Designing a nanobody against a secreted protein

The target is a secreted protein, or possibly one domain of it, with this sequence: MRIIMKKSIKVLLLAGLLGFSSTSFALSESEAEDLADLTAVFVYLKNDCGYQDLPDAQIRKALVFFAQQNRWDLSNYSNYNMKSLGEDSYRDLSGIAIANDKKCKSLARDSLSLLAYVK

The binder is a nanobody (VHH), which starts as: QGQLVESGGGLVQPGGSLRLSCADAGSNFSLYIIAWYRQAPGKERELVARITSAGGTNYADFVKGRFTISRDNAKSTLYLQMNSLKPEDTAMYYCARELLFTLDSDLYWGQGTRVTVSA

Here is the predicted structure of the unmutated complex.
Amino acid sequence: MRIIMKKSIKVLLLAGLLGFSSTSFALSESEAEDLADLTAVFVYLKNDCGYQDLPDAQIRKALVFFAQQNRWDLSNYSNYNMKSLGEDSYRDLSGIAIANDKKCKSLARDSLSLLAYVK
Amino acid sequence: QGQLVESGGGLVQPGGSLRLSCADAGSNFSLYIIAWYRQAPGKERELVARITSAGGTNYADFVKGRFTISRDNAKSTLYLQMNSLKPEDTAMYYCARELLFTLDSDLYWGQGTRVTVSA
């Protein structure tokens, strides 16, 4: 299961801040899965945590910003079934046996700040 | 446009009721936020109501408790119960999946059903 506790999400965000120098000519499978995991976190916040008013456009901008900070090359994004990866990640996150209020609090704390970096 | 099919519109007197339906042939309906929008002649489409996969709802201010959104995930169907209808509710009504799993900005729309409220 790729989506787990807040530590996994914080590790992804911090990796971008470390100036991870990857000259990737294409998005790797691991990077696509990480992006799908982060996308599923925002879907969970909207679906299950009461954040349904978060603008989808702002979320998409934040995801692009996150990829850019990690220097991920999105040129082959459409070659992955990102919808399916995101749906699978969402099901995995939904299936974690933690009280939903705790899950929501942790996910919001770790991910909502990303929205502050985009207009 | 043909992946979502709205029905239940019609001509109704002020104070009357209608129940709109939206059949969604797409896969994984249960994972998506789905919404009703409306567009009156010469106006922009505006949100009417939204429902999350977990059943959380959000209504536009003009609804003022007159409409109720619901969903049946087993039938892949979205509903809008419209009560106490007013002439200003006259519009084309659309259902849409809101995008949550990809960076694609396009909304996924139905063809619409017409509601006319006149004395």
């Amino acid at each position: 299961m790729r989506i787990i506790m807040k530590k996994s999400i914080k590790v992804l965000l911090l990796a971008g801040l470390l100036g991870f120098s990857s000259t990737s000519f294409a998005l790797s499978e691991s990077e696509a899965e990480d992006l799908a995991d982060l996308t599923a976190v925002f879907v969970y916040l909207k679906n299950d945590c009461g954040y349904q008013d978060l603008p989808d456009a702002q979320i998409r901008k934040a995801l692009v910003f996150f990829a850019q900070q990690n220097r991920w090359d999105l040129s082959n994004y459409s070659n992955y079934n990102m919808k399916s990866l995101g749906e699978d990640s969402y099901r995995d996150l939904s299936g974690i046996a933690i009280a939903n209020d705790k899950k929501c609090k942790s996910l919001a704390r770790d991910s909502l700040s990303l929205l502050a970096y985009v207009k | 446009q043909g992946q979502l099919v709205e029905s239940g519109g019609g001509l109704v007197q002020p104070g009357g009721s209608l129940r709109l339906s939206c059949a969604d042939a797409g896969s994984n309906f249960s994972l998506y936020i789905i919404a009703w929008y409306r567009q009156a002649p010469g106006k922009e489409r505006e949100l009417v109501a939204r429902i999350t996969s977990a059943g959380g709802t959000n209504y536009a201010d003009f609804v003022k408790g007159r409409f109720t959104i619901s969903r049946d995930n087993a039938k892949s169907t979205l509903y809008l119960q419209m009560n106490s209808l007013k002439p200003e509710d006259t519009a084309m009504y659309y259902c849409a999946r809101e995008l949550l799993f990809t960076l694609d900005s396009d909304l996924y729309w139905g063809q619409g059903t017409r509601v006319t409220v006149s004395a």

The site is mostly helical. It mixes nonpolar and aromatic target residues, including Val43, Ile59, Leu63, Val64, Tyr77, Met82 and Tyr90, with polar and charged ones such as Lys46, Asn47, Asp56, Arg60, Lys83, Glu87 and Arg91. The nanobody meets them with its loops CDR1, CDR2 and CDR3, and numbering is sequential along each chain. All structures and binding outcomes here are computed, and none is measured. Each candidate is made from the incumbent, the best design so far, and compared with it.

1. Problem: Is N28Y/L99Y/F101E bad news for binding? Solution: Yes, predicted binding suffers badly, and the starting design stays. In that design, binder Asn28 hydrogen-bonds to target Glu87 and Arg91, binder Leu99 grazes target Asp56, and binder Phe101 lies against target Val43, Gly86, Glu87 and Tyr90. The candidate cannot be placed reliably. Trading a ring for an acid beside Glu87 is a plausible cause, though no mutation is isolated.

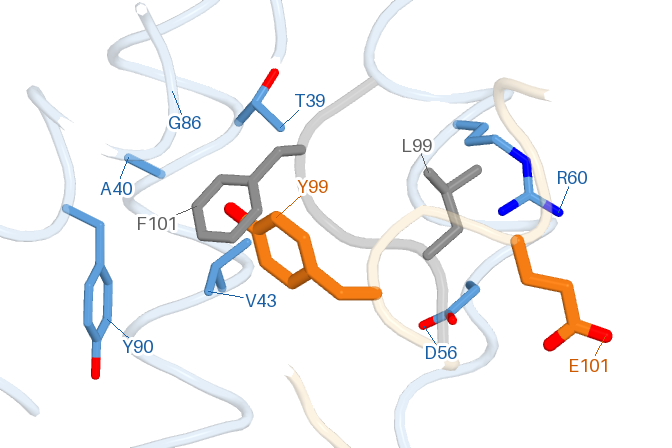
F101E/L99Y is laid onto the incumbent's pose, with old side chains gray, new ones orange, and target residues including Val43, Asp56 and Tyr90 blue. The close-ups each come from a single predicted structure, whose polar contacts are dashed; the text goes by what most predictions agree on, which may be fewer bonds.

2. Problem: Sort T102Q into one of three bins: stronger binder, weaker binder, or no change. Solution: A much weaker binder, by prediction. Thr102 in CDR3 rests against target Met82 and Lys83, while glutamine leaves the complex without a dependable arrangement. The spot may need threonine's particular combination of compact shape and polarity.

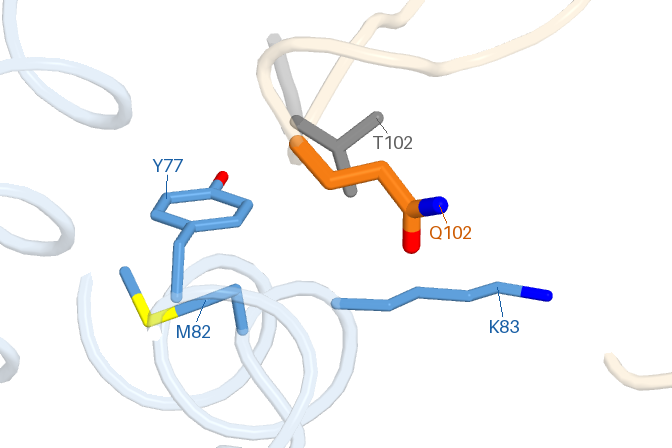
T102Q is shown with target Tyr77, Met82 and Lys83.

3. Problem: Is L100H/S105Y better, worse, or the same as the incumbent for binding? Solution: Worse, as modelled. In CDR3, Leu100 skims target Thr39 and Val43, and histidine skims these and Asp56. Tyrosine turns binder Ser105's faint touch on target Arg60 into packing, and binder Arg50 gains contact with target Gln52. These added contacts do not explain the decline.

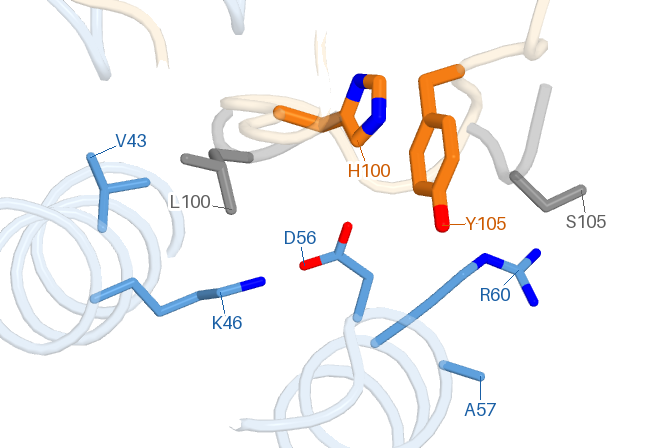
L100H/S105Y is shown with target Val43, Asp56 and Arg60.

4. Problem: Does F101Y/S105M/D106G reduce binding? Solution: No, it increases predicted binding and becomes the incumbent. Binder Tyr101 keeps phenylalanine's partners, and position 106 has no lasting target contact before or after. Where serine only brushed target Arg60, binder Met105 lies along target Asp56, Ile59 and Arg60. Binder Glu98 also gains a salt bridge to target Lys46, and binder Ser53 settles against target Asn47. Methionine's flexible reach may help, but the mutations share the result.

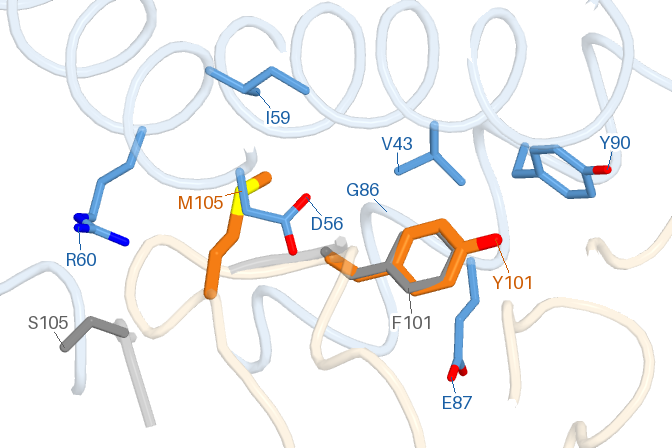
F101Y/S105M is shown with target Val43, Asp56, Ile59, Arg60 and Tyr90.

5. Problem: If T52Y were built, would it beat the incumbent? Solution: Probably not; it is predicted to fall far short. Tyrosine in CDR2 still touches target Asn47 and Gln52 but loses threonine's hydrogen bond to the Asn47 backbone. Binder Leu31, Ile33 and Arg50 lose their respective links to target Asn47, Lys46 and Asp53, although binder Leu99 gains contact with target Val43. The bulky ring seems to shift the surrounding interface.

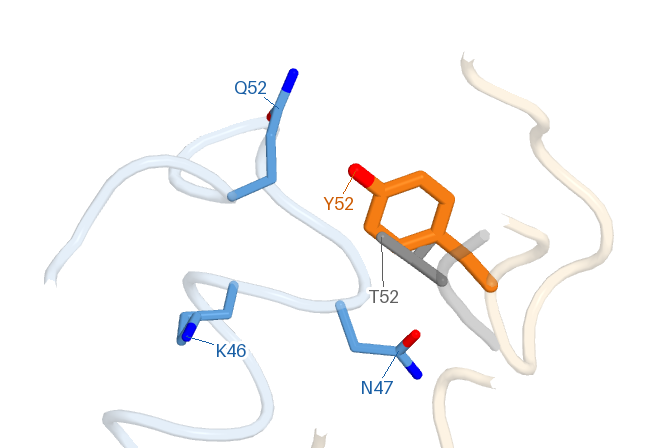
T52Y is shown with target Lys46, Asn47 and Gln52.

6. Problem: Determine whether Y32V/L103H retains, exceeds, or falls short of the incumbent's binding. Solution: It falls far short in the prediction, with no trustworthy placement. Valine cannot supply binder Tyr32's hydrogen bond to target Glu87. Binder Leu103 nestles among target Arg60, Leu63, Val64 and Tyr77, a largely nonpolar patch that probably suits histidine poorly. Either mutation could be responsible.

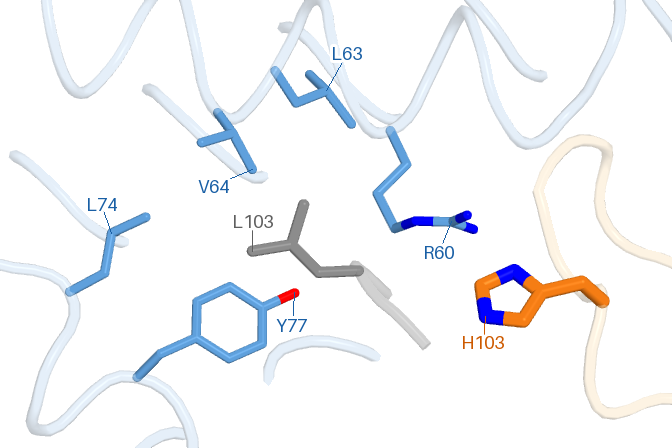
L103H is laid onto the incumbent's pose beside target Arg60, Leu63, Val64 and Tyr77.

7. Problem: Frankly, is I33S bad news for binding? Solution: Yes, modelled binding suffers greatly. Ile33 in CDR1 leans on target Lys46, and with serine there the binder finds no convincing position. Lysine has a long hydrocarbon stem, which a small polar side chain presumably covers less well.

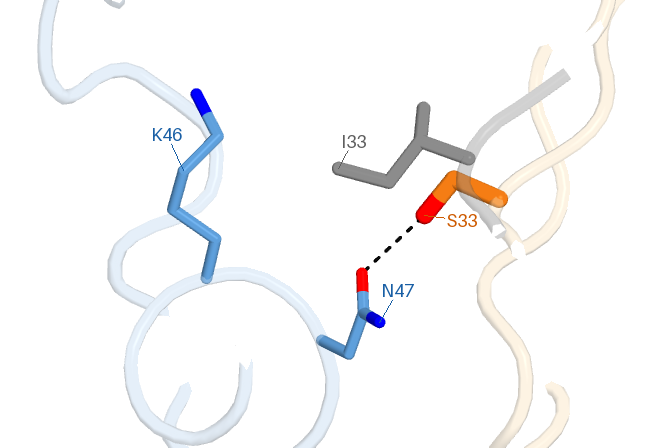
I33S is shown with target Lys46 and Asn47.

8. Problem: Does N28D belong under stronger binder, weaker binder, or no change? Solution: Weaker binder, by a wide predicted margin. Aspartate in CDR1 forms a salt bridge with target Arg91 but gives up asparagine's hydrogen bond and packing with target Glu87. Binder Ser53 also stops packing against target Asn47. An amide can both donate and accept hydrogen bonds, so it likely suits this oppositely charged pair better than an acid that repels Glu87.

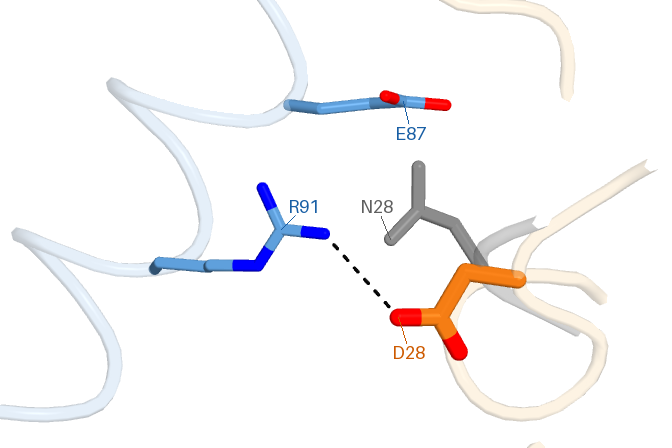
N28D is shown with target Glu87 and Arg91.

9. Problem: Is Y101F better, worse, or the same as the incumbent? Solution: About the same in predicted binding, so binder Tyr101 stays. Phenylalanine keeps the contacts with target Val43, Gly86, Glu87 and Tyr90 and adds Lys83. The hydroxyl appears dispensable, which suggests that candidate 4 owes its gain to S105M, D106G or both.

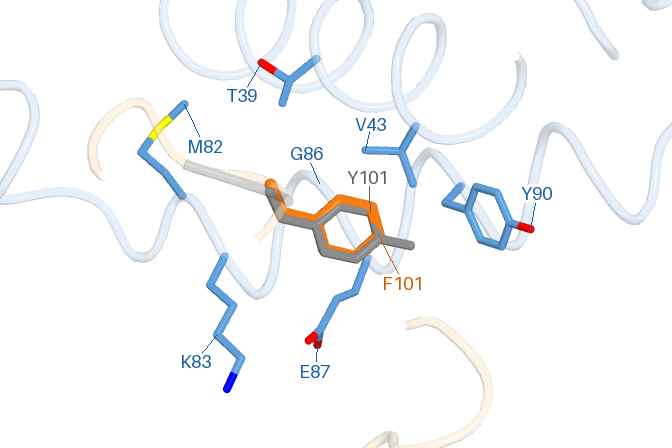
Y101F is shown with target Val43, Lys83, Gly86, Glu87 and Tyr90.

10. Problem: Does Y32E/A54T reduce binding? Solution: Yes, computed binding drops sharply, and the complex becomes uncertain. In the incumbent, binder Tyr32 hydrogen-bonds to target Glu87, and binder Ala54 touches target Asp48. Glutamate may repel Glu87, and threonine may crowd Asp48, but their effects cannot be separated.

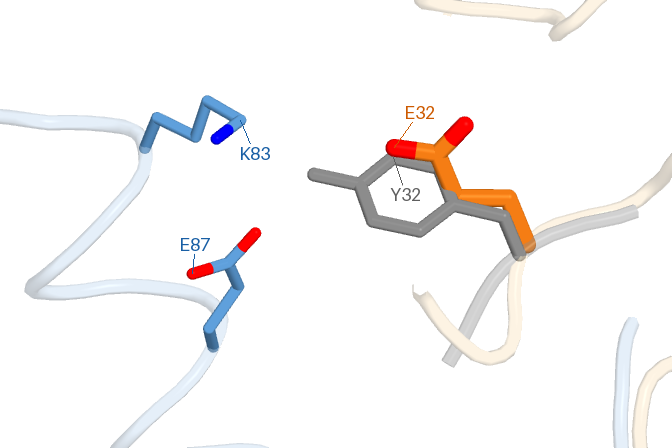
Y32E is laid onto the incumbent's pose beside target Lys83 and Glu87.

11. Problem: Assuming S53L/Y101M were made, would it beat the incumbent? Solution: Probably not; it is expected to bind far less well. Binder Ser53 hydrogen-bonds to target Asn47 and Tyr90, and binder Tyr101 also meets Tyr90. No reliable pose emerges for the candidate. Leucine may be too bulky for this junction, and methionine lacks the ring's flat face.

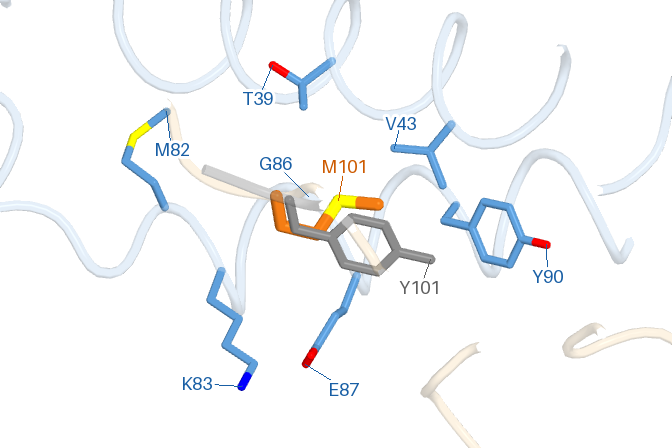
Y101M is shown with target Val43, Gly86, Glu87 and Tyr90.

12. Problem: Determine whether N28I/L31I/Y101E retains, exceeds, or falls short of the incumbent's binding. Solution: It is predicted to fall far short, and its placement is unresolved. The binder loses the Asn28 amide that serves target Glu87 and Arg91, reshapes Leu31 beside target Glu87, Tyr90 and Arg91, and again brings an acid toward Glu87 from position 101. Lost hydrogen bonds and repulsion are reasonable suspects, but no mutation is tested alone here.

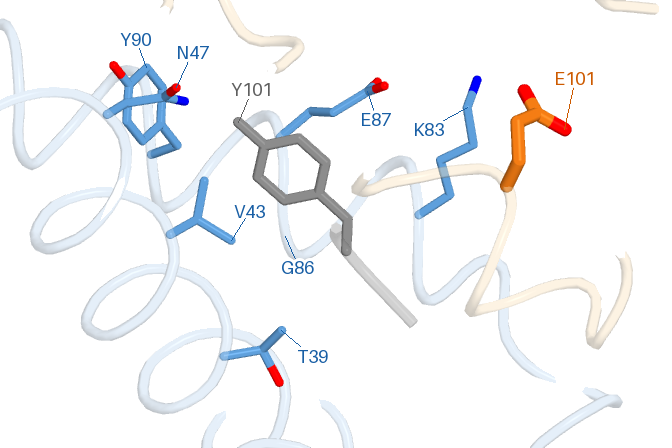
Y101E is laid onto the incumbent's pose beside target Val43, Gly86, Glu87 and Tyr90.

13. Problem: Is L100S/T102V bad news for binding? Solution: Yes, predicted binding suffers heavily, leaving no credible pose. Serine removes the nonpolar bulk that binder Leu100 now sets against target Val43. Valine keeps the shape of binder Thr102, next to target Met82 and Lys83, but drops its hydroxyl. Either loss might matter, although the contacts show no hydrogen bond from that hydroxyl to the target.

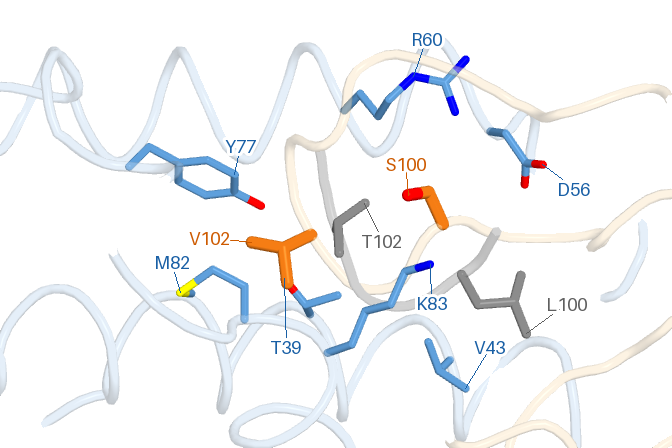
T102V/L100S is shown with target Val43, Tyr77, Met82 and Lys83.

14. Problem: Sort R50S/L100H/Y101E as stronger binder, weaker binder, or no change. Solution: A far weaker binder in the model, with no settled orientation. Serine cannot make binder Arg50's salt bridge to target Asp53. In CDR3, histidine and glutamate replace side chains that cover target Val43. Every candidate so far with Glu101 fares badly, though always alongside other mutations.

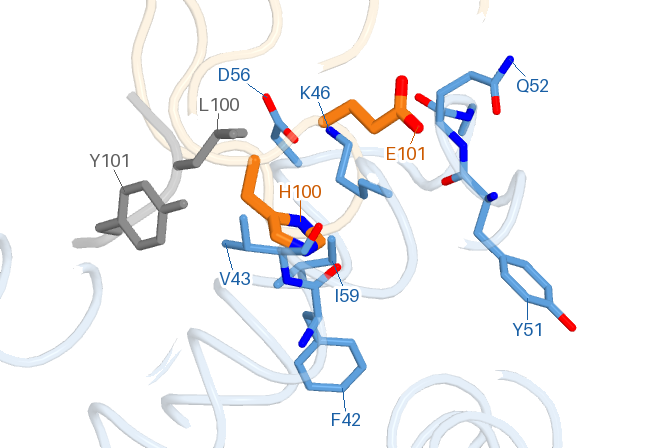
Y101E/L100H is laid onto the incumbent's pose beside target Val43, Lys46, Asp53 and Asp56.

15. Problem: Does L31I reduce binding? Solution: No, it increases predicted binding and is carried forward. Isoleucine in CDR1 keeps the backbone hydrogen bond to target Asn47 and the packing against target Glu87 and Tyr90, but not Arg91. Binder Asn58 loses a hydrogen bond to target Gln52, and binder Arg50 nears the like-charged target Lys46, so the contacts do not explain the gain. The result does suggest that candidate 12 suffers from its other mutations.

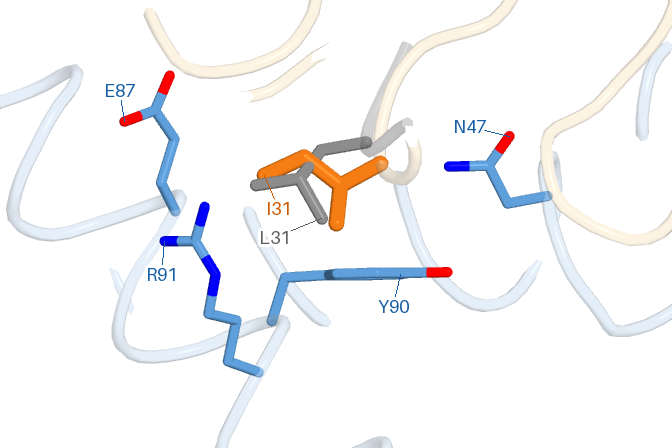
L31I is shown with target Asn47, Glu87, Tyr90 and Arg91.

16. Problem: Would E98Y/L103W, once built, beat the incumbent? Solution: Probably not; it falls far behind in the prediction and cannot be positioned with confidence. Tyrosine removes the charge behind binder Glu98's salt bridge to target Lys46, along with its possible repulsion from target Asp56. Tryptophan may overfill binder Leu103's niche among target Leu63, Val64 and Tyr77.

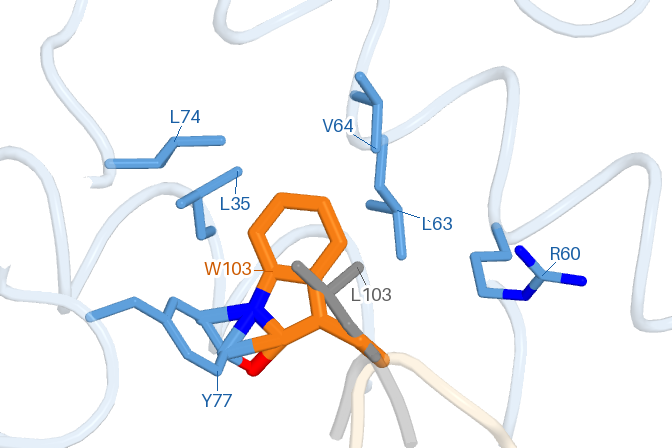
L103W is shown with target Arg60, Leu63, Val64 and Tyr77.

17. Problem: Decide whether N58Q/L100G retains, exceeds, or falls short of the incumbent's binding. Solution: Its computed binding falls far short. In CDR2, glutamine converts Asn58's glancing contact with target Asp53 into a hydrogen bond. In CDR3, glycine only grazes target Thr39 and Val43, where leucine pressed against Val43. Among other shifts, binder Arg50 loses a hydrogen bond to the target's Gln52 backbone, and binder Arg97 nears the like-charged target Lys83. Lost packing and a looser loop may outweigh the new bond.

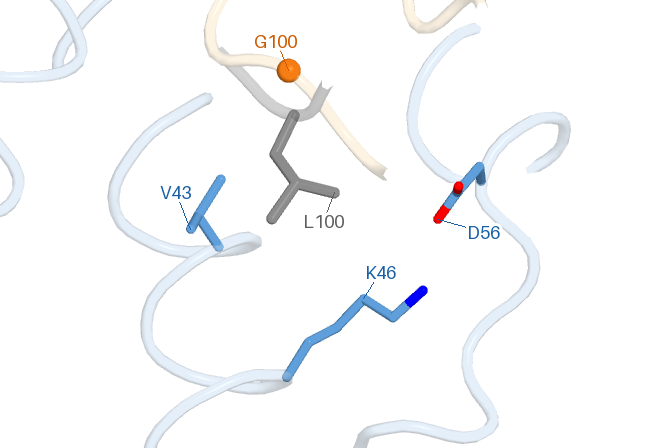
L100G is shown with target Val43, Lys46 and Asp56.

18. Problem: Is S53A/L99E bad news for binding? Solution: No, good news: predicted binding rises, and this becomes the incumbent. Binder Leu99 has no stable partner, whereas Glu99 forms a salt bridge with target Lys83. Binder Ala53 gives up serine's side-chain hydrogen bonds to target Asn47 and Tyr90, but keeps the backbone bond to Asn47 and rests against it. The new charge pair plausibly helps, though neither mutation is isolated.

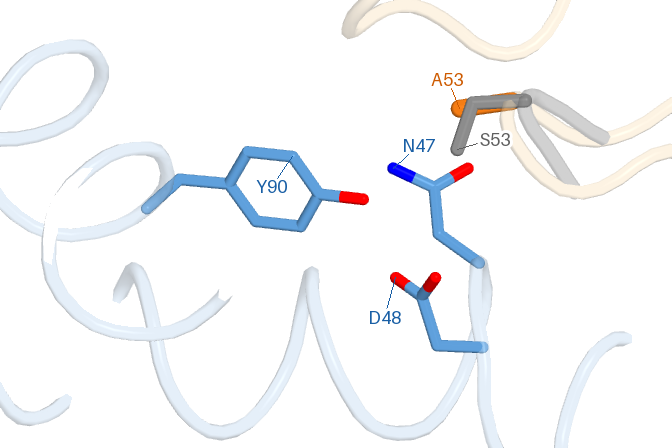
S53A is shown with target Asn47, Asp48 and Tyr90.

The best design overall is candidate 18, which carries L31I/S53A/L99E/F101Y/S105M/D106G. It has a confidently modelled interface and is predicted to bind far better than the start. Its sequence is: QGQLVESGGGLVQPGGSLRLSCADAGSNFSIYIIAWYRQAPGKERELVARITAAGGTNYADFVKGRFTISRDNAKSTLYLQMNSLKPEDTAMYYCAREELYTLDMGLYWGQGTRVTVSA

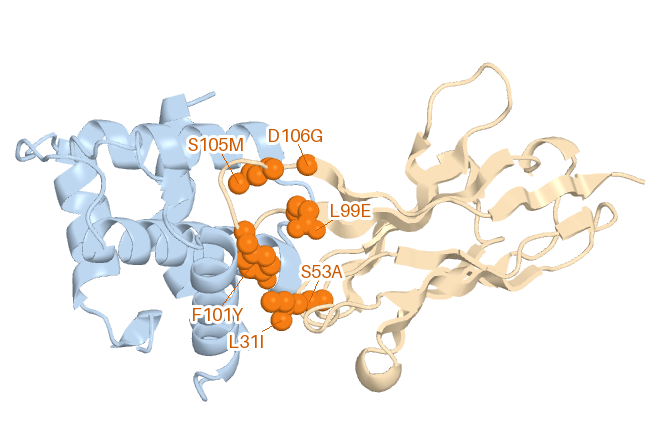
The whole final complex shows the target in pale blue and the binder in pale orange, with side chains that differ from the start as orange spheres.

What does this target want from a binder? In CDR3, the predictions favor an aromatic ring at 101, either phenylalanine or tyrosine, against target Val43, Gly86, Glu87 and Tyr90, and threonine at 102 beside target Met82 and Lys83. On evidence from combined mutations, they also favor leucine at 100, leucine at 103 for the nonpolar patch around target Leu63 and Val64, methionine at 105 along target Ile59 and Arg60, and an acid at 99 facing target Lys83.

In CDR1, the predictions favor a neutral amide at 28 between target Glu87 and Arg91, isoleucine at 31 and 33, and, less certainly, tyrosine at 32. In CDR2, they favor small residues around target Asn47 and Asp48: hydrogen-bonding threonine at 52, with alanine at 53 and 54.

The predictions argue against acids facing target Glu87, extra bulk near target Asn47, a longer side chain at binder position 102, and stripping the nonpolar side chain from position 33 or, probably, 100. A new salt bridge or hydrogen bond does not guarantee better predicted binding, so weigh it against the contacts it replaces.